# Tuning an antibody Fv against a bacterial CBS domain protein

The target is a CBS domain-containing protein from Rhizobiaceae, possibly just one domain of it. Its site is a largely hydrophobic patch of loop and strand, bordered by helices carrying charged residues.

Target sequence: MLVKDVMSAQIVTVSPNDTAQSAARLMLETEVGALPVEVPGVGAIVGIITDRDIVVSVLGRGHSTSMAIAEFMTVSPEVCNEGDDTAMVAARMRELGVRRLVVVNDDRRVVGIVSLVDIPTERPATEERQ

Starting Fv: VH: EVQLQQSGPELVKPGASVKISCKASGYTFTDYYMNWVKQSHGKNLEWIGLIDADDGDTRYNQKFKGKATLTVDKSSRTAYMELLSLTSEDSAVYYCARNLKGQRKFDVWGAGTTVTVSS VL: DIQMTQTTSSLSASLGDRVTISCRASQDLLFLLHWYQQKPDGTVNLLIFYIVLLKSGVPSRFSGSGSGTDYSLTISNLEQEDIATYFCQQTLSYPYTFGGGTKLEIK

All structures and binding effects described here are computed, and none has been measured. HC and LC mark the binder's heavy and light chains, and numbering is sequential along each chain.

At the start, HC G102 and Q103 in CDR-H3 hydrogen bond to the target backbone between A70 and V75. LC F31 lies against target V46, V75, S76 and P77, while HC D31 forms a salt bridge with target R61. Each mutant is compared with the reference, meaning the best design so far.

## 1. HC T28Y / LC L30S

With HC T28Y / LC L30S, predicted binding is improved. In CDR-H1, threonine only grazes target R61, whereas tyrosine rests against it. LC 30 just brushes target P77 either way. An aromatic ring is a good partner for arginine, so the tyrosine is the likelier contributor, although the mutations are not tested separately. Both carry forward.

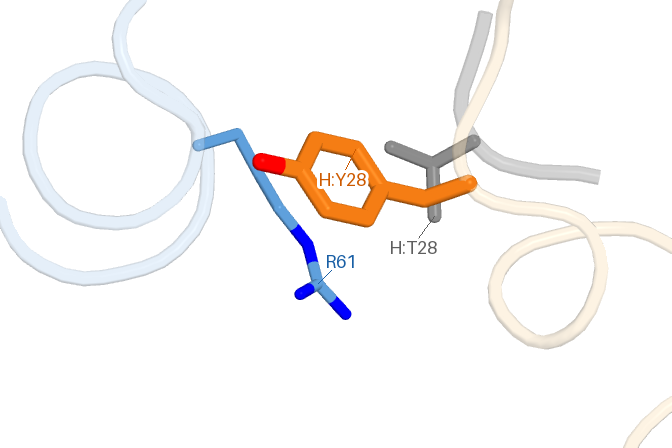
HC T28Y beside target R61, with the old side chain in gray, the new one in orange and the target in blue. Only one of the repeated predictions is pictured each time, with dashes for its possible hydrogen bonds; the discussion ignores those that don't recur across predictions.

## 2. HC D31M/K105I

HC D31M/K105I is predicted to be severely damaging. In the reference, HC D31 pairs with target R61, and HC K105 sits at the edge of target A70 and E71. The mutant cannot be placed reliably, so its contacts are unknown. Methionine cannot form the salt bridge, which is one plausible cause.

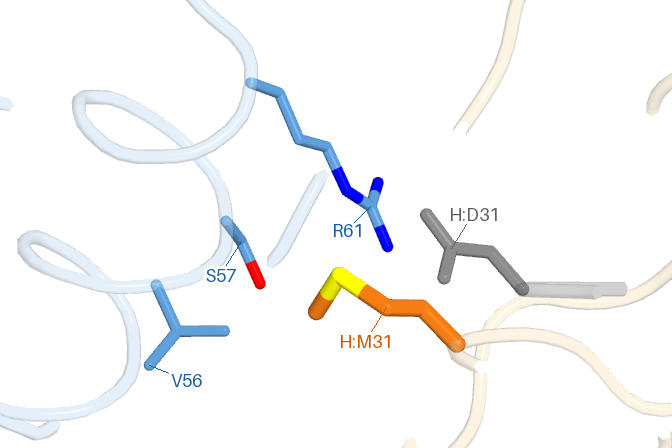
HC D31M with target V56, S57 and R61.

## 3. HC Y28T/K101T

The modelled interaction gets weaker with HC Y28T/K101T. Returning to threonine removes the steady contact between HC 28 and target R61, while HC 101 has no lasting partner before or after. This suggests that the ring at HC 28 is useful, though an indirect effect on CDR-H3 remains possible.

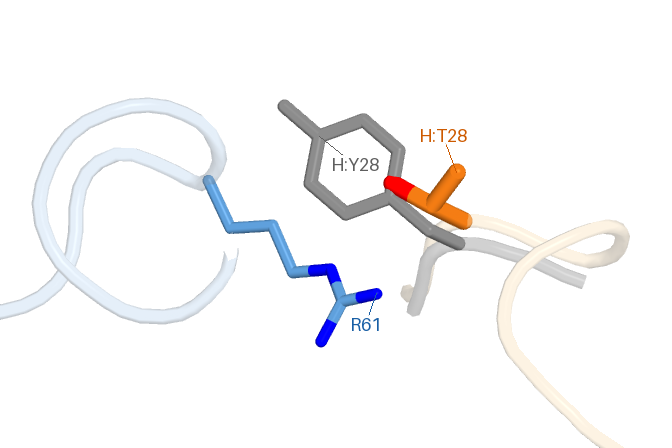
HC Y28T next to target R61.

## 4. HC Y28F / LC F31G

HC Y28F / LC F31G makes the Fv less likely to bind, by the model. Phenylalanine keeps the HC contact with target R61. In CDR-L1, however, glycine gives up the packing across target V46, V75, S76 and P77, and only skims A44 and V46. HC R104 and LC L32 gain contact with target V75, apparently too little to replace the ring.

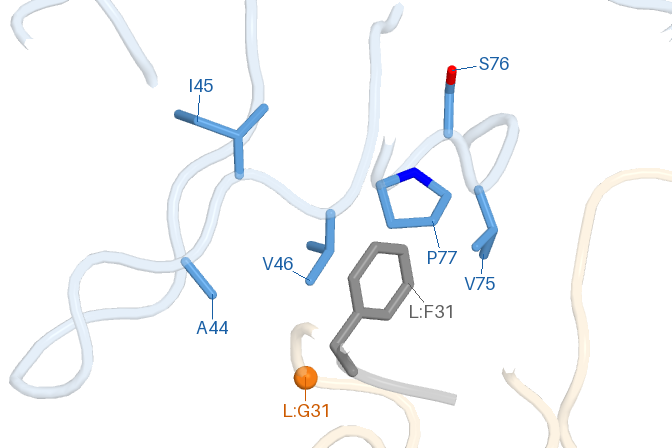
LC F31G with target A44 to V46 and V75 to P77.

## 5. HC Q103R / LC S30K

For HC Q103R / LC S30K, predicted binding is sharply reduced. In the reference, HC Q103 hydrogen bonds to the backbone of target A70 and E71 and leans on V75, while LC S30 is marginal to target P77. No trustworthy arrangement emerges for the mutant. A long, charged arginine may fit poorly where glutamine meets the backbone, but the lysine could also contribute.

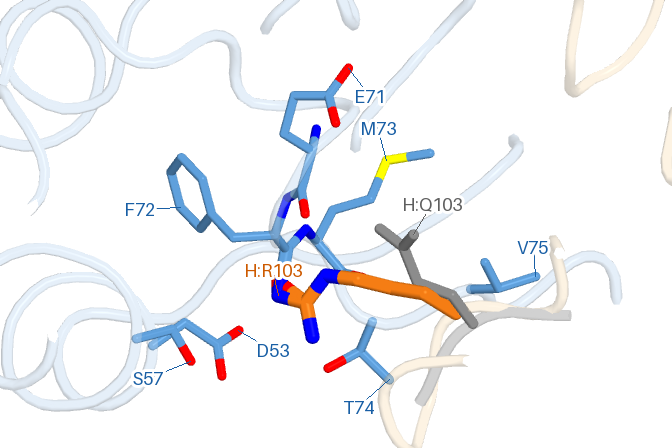
HC Q103R among target D53, S57 and E71 to V75.

## 6. HC R104Y / LC K55Q

HC R104Y / LC K55Q is predicted to be beneficial. HC R104 hardly reaches target P77, whereas tyrosine settles against V75, a hydrophobic surface that should suit a ring better than a charge. In CDR-L2, LC 55 goes from no steady contact to a light touch on target E71, and HC K105 gains a salt bridge with that glutamate. Either change could explain the gain, and both join the reference.

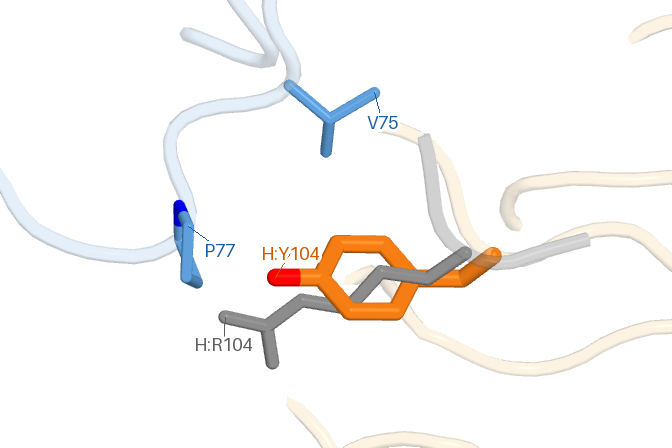
HC R104Y near target V75 and P77.

## 7. HC K101I/G102K

With HC K101I/G102K, the modelled interaction gets stronger. HC 102 keeps its backbone hydrogen bond to target V75, and its new side chain lies against T74, probably using lysine's hydrocarbon stem. LC L32 also gains packing with target P77. HC 101 still has no steady target contact, so any contribution is presumably indirect. This mutant becomes the reference.

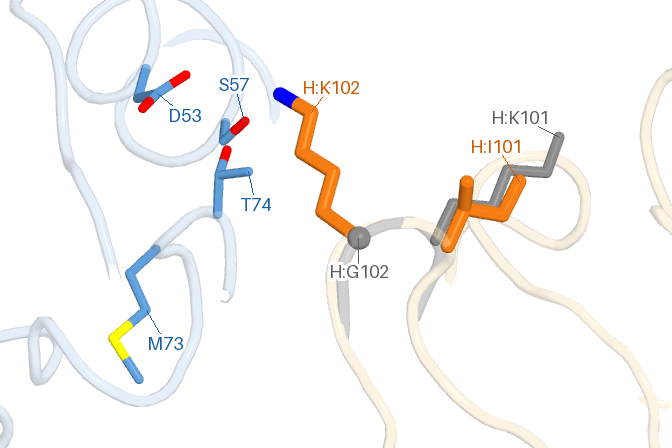
HC K101I/G102K with target D53, S57, M73 and T74.

## 8. HC Y28R / LC F31G

HC Y28R / LC F31G is predicted to be strongly deleterious. Arginine puts a positive charge beside target R61, and glycine again vacates the patch around target V46 and P77. HC Q103 shifts its packing from target V75 to E71, while LC L32 and I51 pick up target V75 and V42, respectively. Charge repulsion may explain why the drop exceeds that of mutant 4, although the references differ.

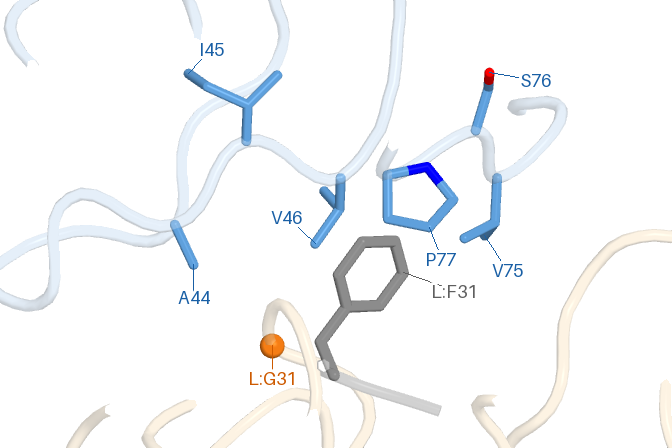
LC F31G facing target V46, V75, S76 and P77.

## 9. HC K102Y / LC L53I

HC K102Y / LC L53I leaves the Fv much less likely to bind, by the model. HC Y102 retains both the contact with target T74 and the backbone bond to V75, and LC I53 meets target P16 as leucine does. LC L32 loses its packing with target P77, but the contacts do not really explain so large a drop.

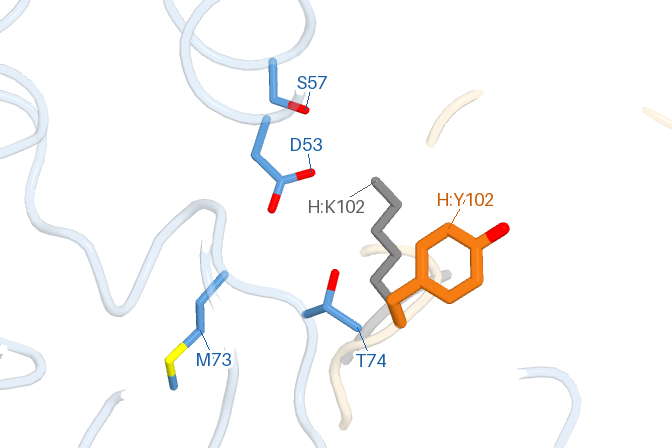
HC K102Y beside target D53, S57, M73 and T74.

## 10. HC D31T / LC F49Y

After HC D31T / LC F49Y, predicted binding is greatly reduced. Neutral threonine trades the salt bridge with target R61 for a glancing contact, and the framework residue LC 49 loosens its hold on target A70. Packing also disappears between HC K102 and target T74, and between LC L32 and target P77. As in mutant 2, losing the acid is a reasonable suspect, though the added hydroxyl at LC 49 may matter too.

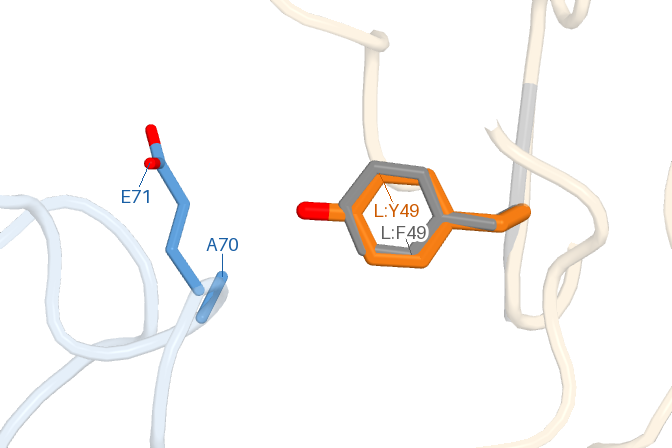
LC F49Y next to target A70 and E71.

## 11. HC Y28W / LC F31Y

HC Y28W / LC F31Y makes the modelled interaction much weaker. Tryptophan stays against target R61 and adds a hydrogen bond to its backbone. LC Y31, however, leaves target V46, V75, S76 and P77 for A44. That points to the LC mutation, perhaps because the hydroxyl cannot be accommodated where phenylalanine sits, but a cost from tryptophan is not excluded.

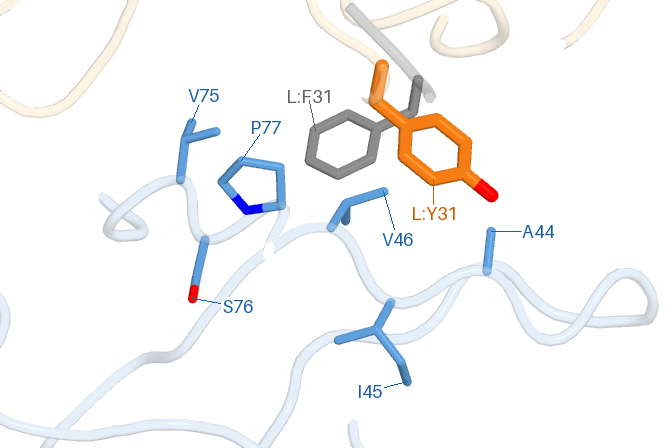
LC F31Y with target A44 to V46 and V75 to P77.

## 12. HC Y28L/D31E

The pair HC Y28L/D31E is predicted to be damaging. Leucine still lies against target R61 and glutamate still forms the salt bridge, so the contacts offer no clear explanation. The flat ring or the shorter acid may simply fit this arginine better.

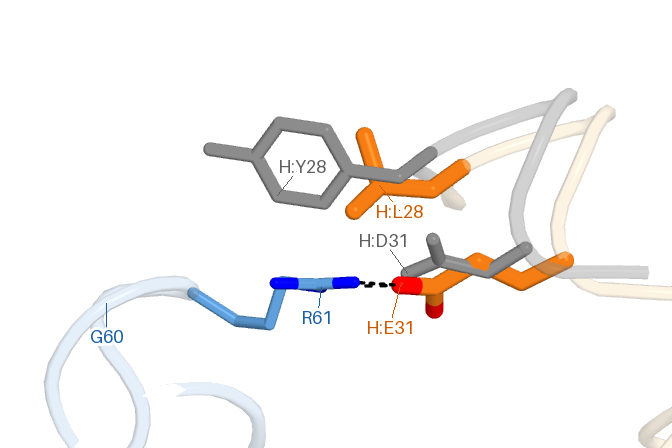
HC Y28L/D31E beside target G60 and R61.

## 13. HC Y28T/Y104R

With the double reversion HC Y28T/Y104R, predicted binding is reduced. This time threonine does maintain contact with target R61. At HC 104, tyrosine's packing with target V75 gives way to an arginine that only grazes V75 and P77. The result fits mutant 6 in suggesting that the ring there helps.

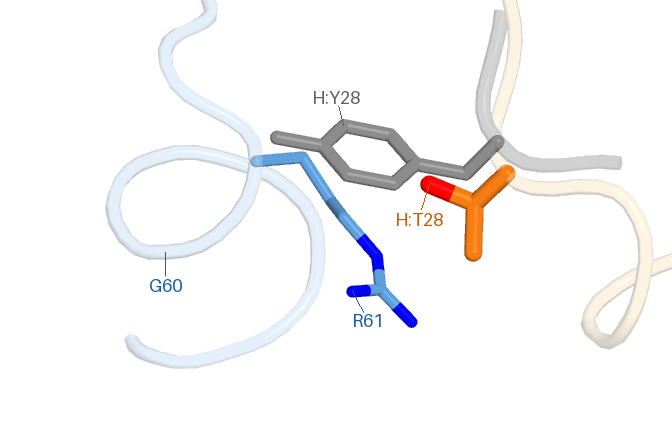
HC Y28T with target G60 and R61.

## 14. HC L100S/Y104K

HC L100S/Y104K is predicted to be highly deleterious. Serine loses leucine's faint contact with target E71, lysine scarcely reaches target V75, and LC L32 no longer sits against target P77. HC K102 gains hydrogen bonds to target S57 and the F72 backbone, but these apparently cannot offset the loss of hydrophobic bulk from CDR-H3.

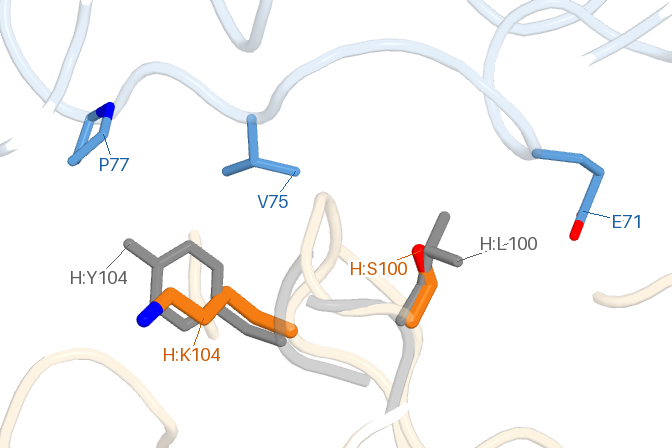
HC L100S/Y104K near target E71, V75 and P77.

## 15. HC Q103N/Y104R

For HC Q103N/Y104R, the modelled interaction gets far weaker. Asparagine is one methylene shorter than glutamine, and it loses the hydrogen bonds to the target A70 and M73 backbone. Both mutated positions also lose close packing with target V75. A new bond from HC K102 to the target F72 backbone does not compensate. Reach therefore seems important at HC 103.

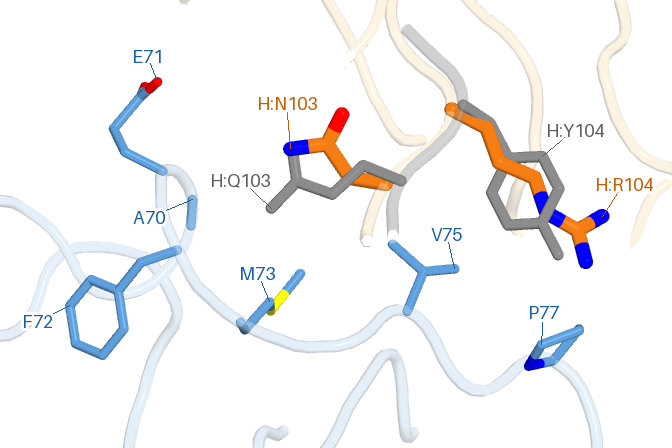
HC Q103N/Y104R with target A70 to M73, V75 and P77.

## 16. HC L100R/Y104L

The HC L100R/Y104L mutant is less likely to bind, by the model. Arginine only skirts target S57, E71 and F72, forming no salt bridge, and leucine keeps just a trace of the contact with target V75. HC Q103 does gain a bond to the target E71 backbone. Hydrophobicity alone may be insufficient at HC 104 without tyrosine's size and shape.

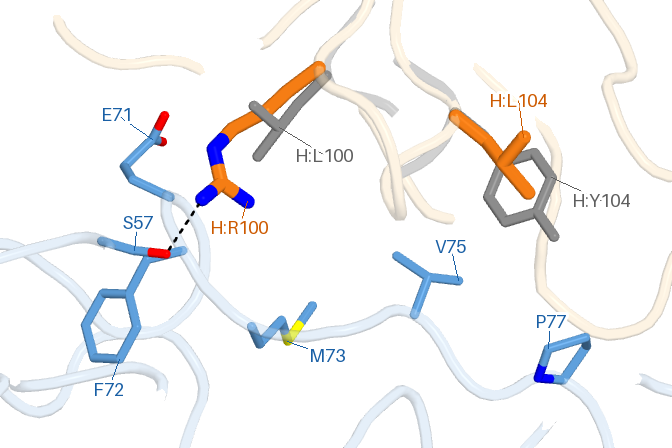
HC L100R/Y104L among target S57, E71 to M73, V75 and P77.

## 17. LC F31H/L32F

LC F31H/L32F is predicted to be very damaging. Histidine keeps contact with target V46 and hydrogen bonds to the S76 backbone, but gives up packing with V75 and P77. LC F32 now covers those residues. The more polar ring at LC 31 may suit this patch poorly, or its bulkier neighbour may disturb the fit.

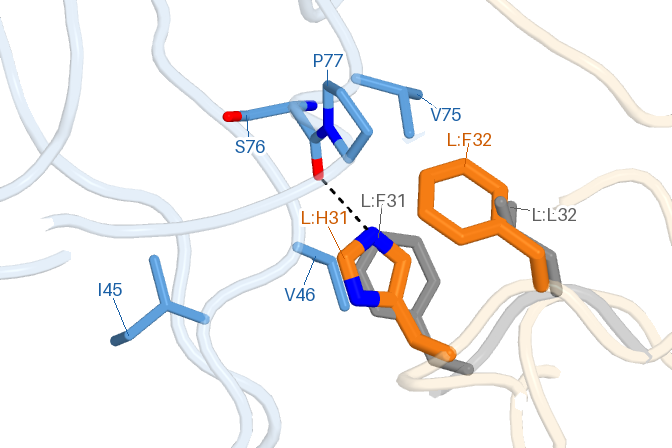
LC F31H/L32F with target I45, V46 and V75 to P77.

## The best design

Mutant 7 is the best overall, carrying HC T28Y/K101I/G102K/R104Y and LC L30S/K55Q. Its predicted binding is greatly improved over the start, and its interface is modelled with confidence.

Final Fv: VH: EVQLQQSGPELVKPGASVKISCKASGYYFTDYYMNWVKQSHGKNLEWIGLIDADDGDTRYNQKFKGKATLTVDKSSRTAYMELLSLTSEDSAVYYCARNLIKQYKFDVWGAGTTVTVSS VL: DIQMTQTTSSLSASLGDRVTISCRASQDLSFLLHWYQQKPDGTVNLLIFYIVLLQSGVPSRFSGSGSGTDYSLTISNLEQEDIATYFCQQTLSYPYTFGGGTKLEIK

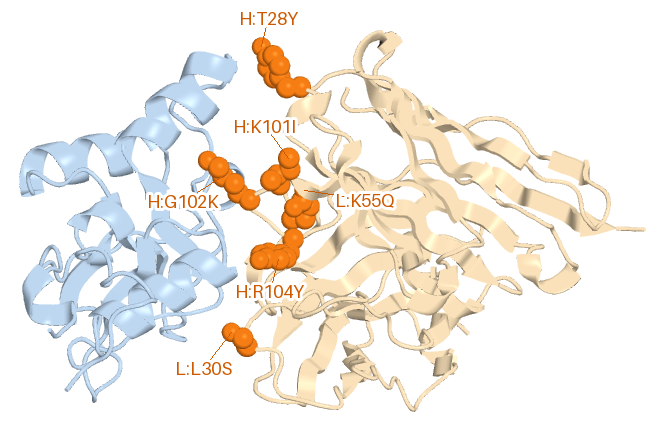
The whole final complex, with the target in pale blue, the binder in pale orange and side chains that differ from the start as orange spheres.

## What this target wants from a binder

Because the mutations come in pairs, preferences at single positions are inferences.

On the hydrophobic patch around target V75, the predictions favor aromatic cover: phenylalanine at LC 31 and tyrosine at HC 104. Support comes from LC Y50 on target M73 and V75, LC L32 on target P77, LC F49 on target A70 and LC L53 on target P16.

Along the exposed target backbone, they favor glutamine at HC 103, long enough to reach A70 and M73. HC 102 supplies a backbone bond to target V75, with lysine adding contact to T74.

At the charged border, they favor aspartate at HC 31 and tyrosine at HC 28 against target R61, and lysine at HC 105 opposite target E71.

The predictions argue against removing the HC 31 acid, placing a positive charge beside target R61, replacing HC Q103 or Y104, and making LC 31 smaller or more polar. Even conservative swaps deserve caution, and extra hydrogen bonds repeatedly fail to rescue predicted binding when packing around target V75 is lost.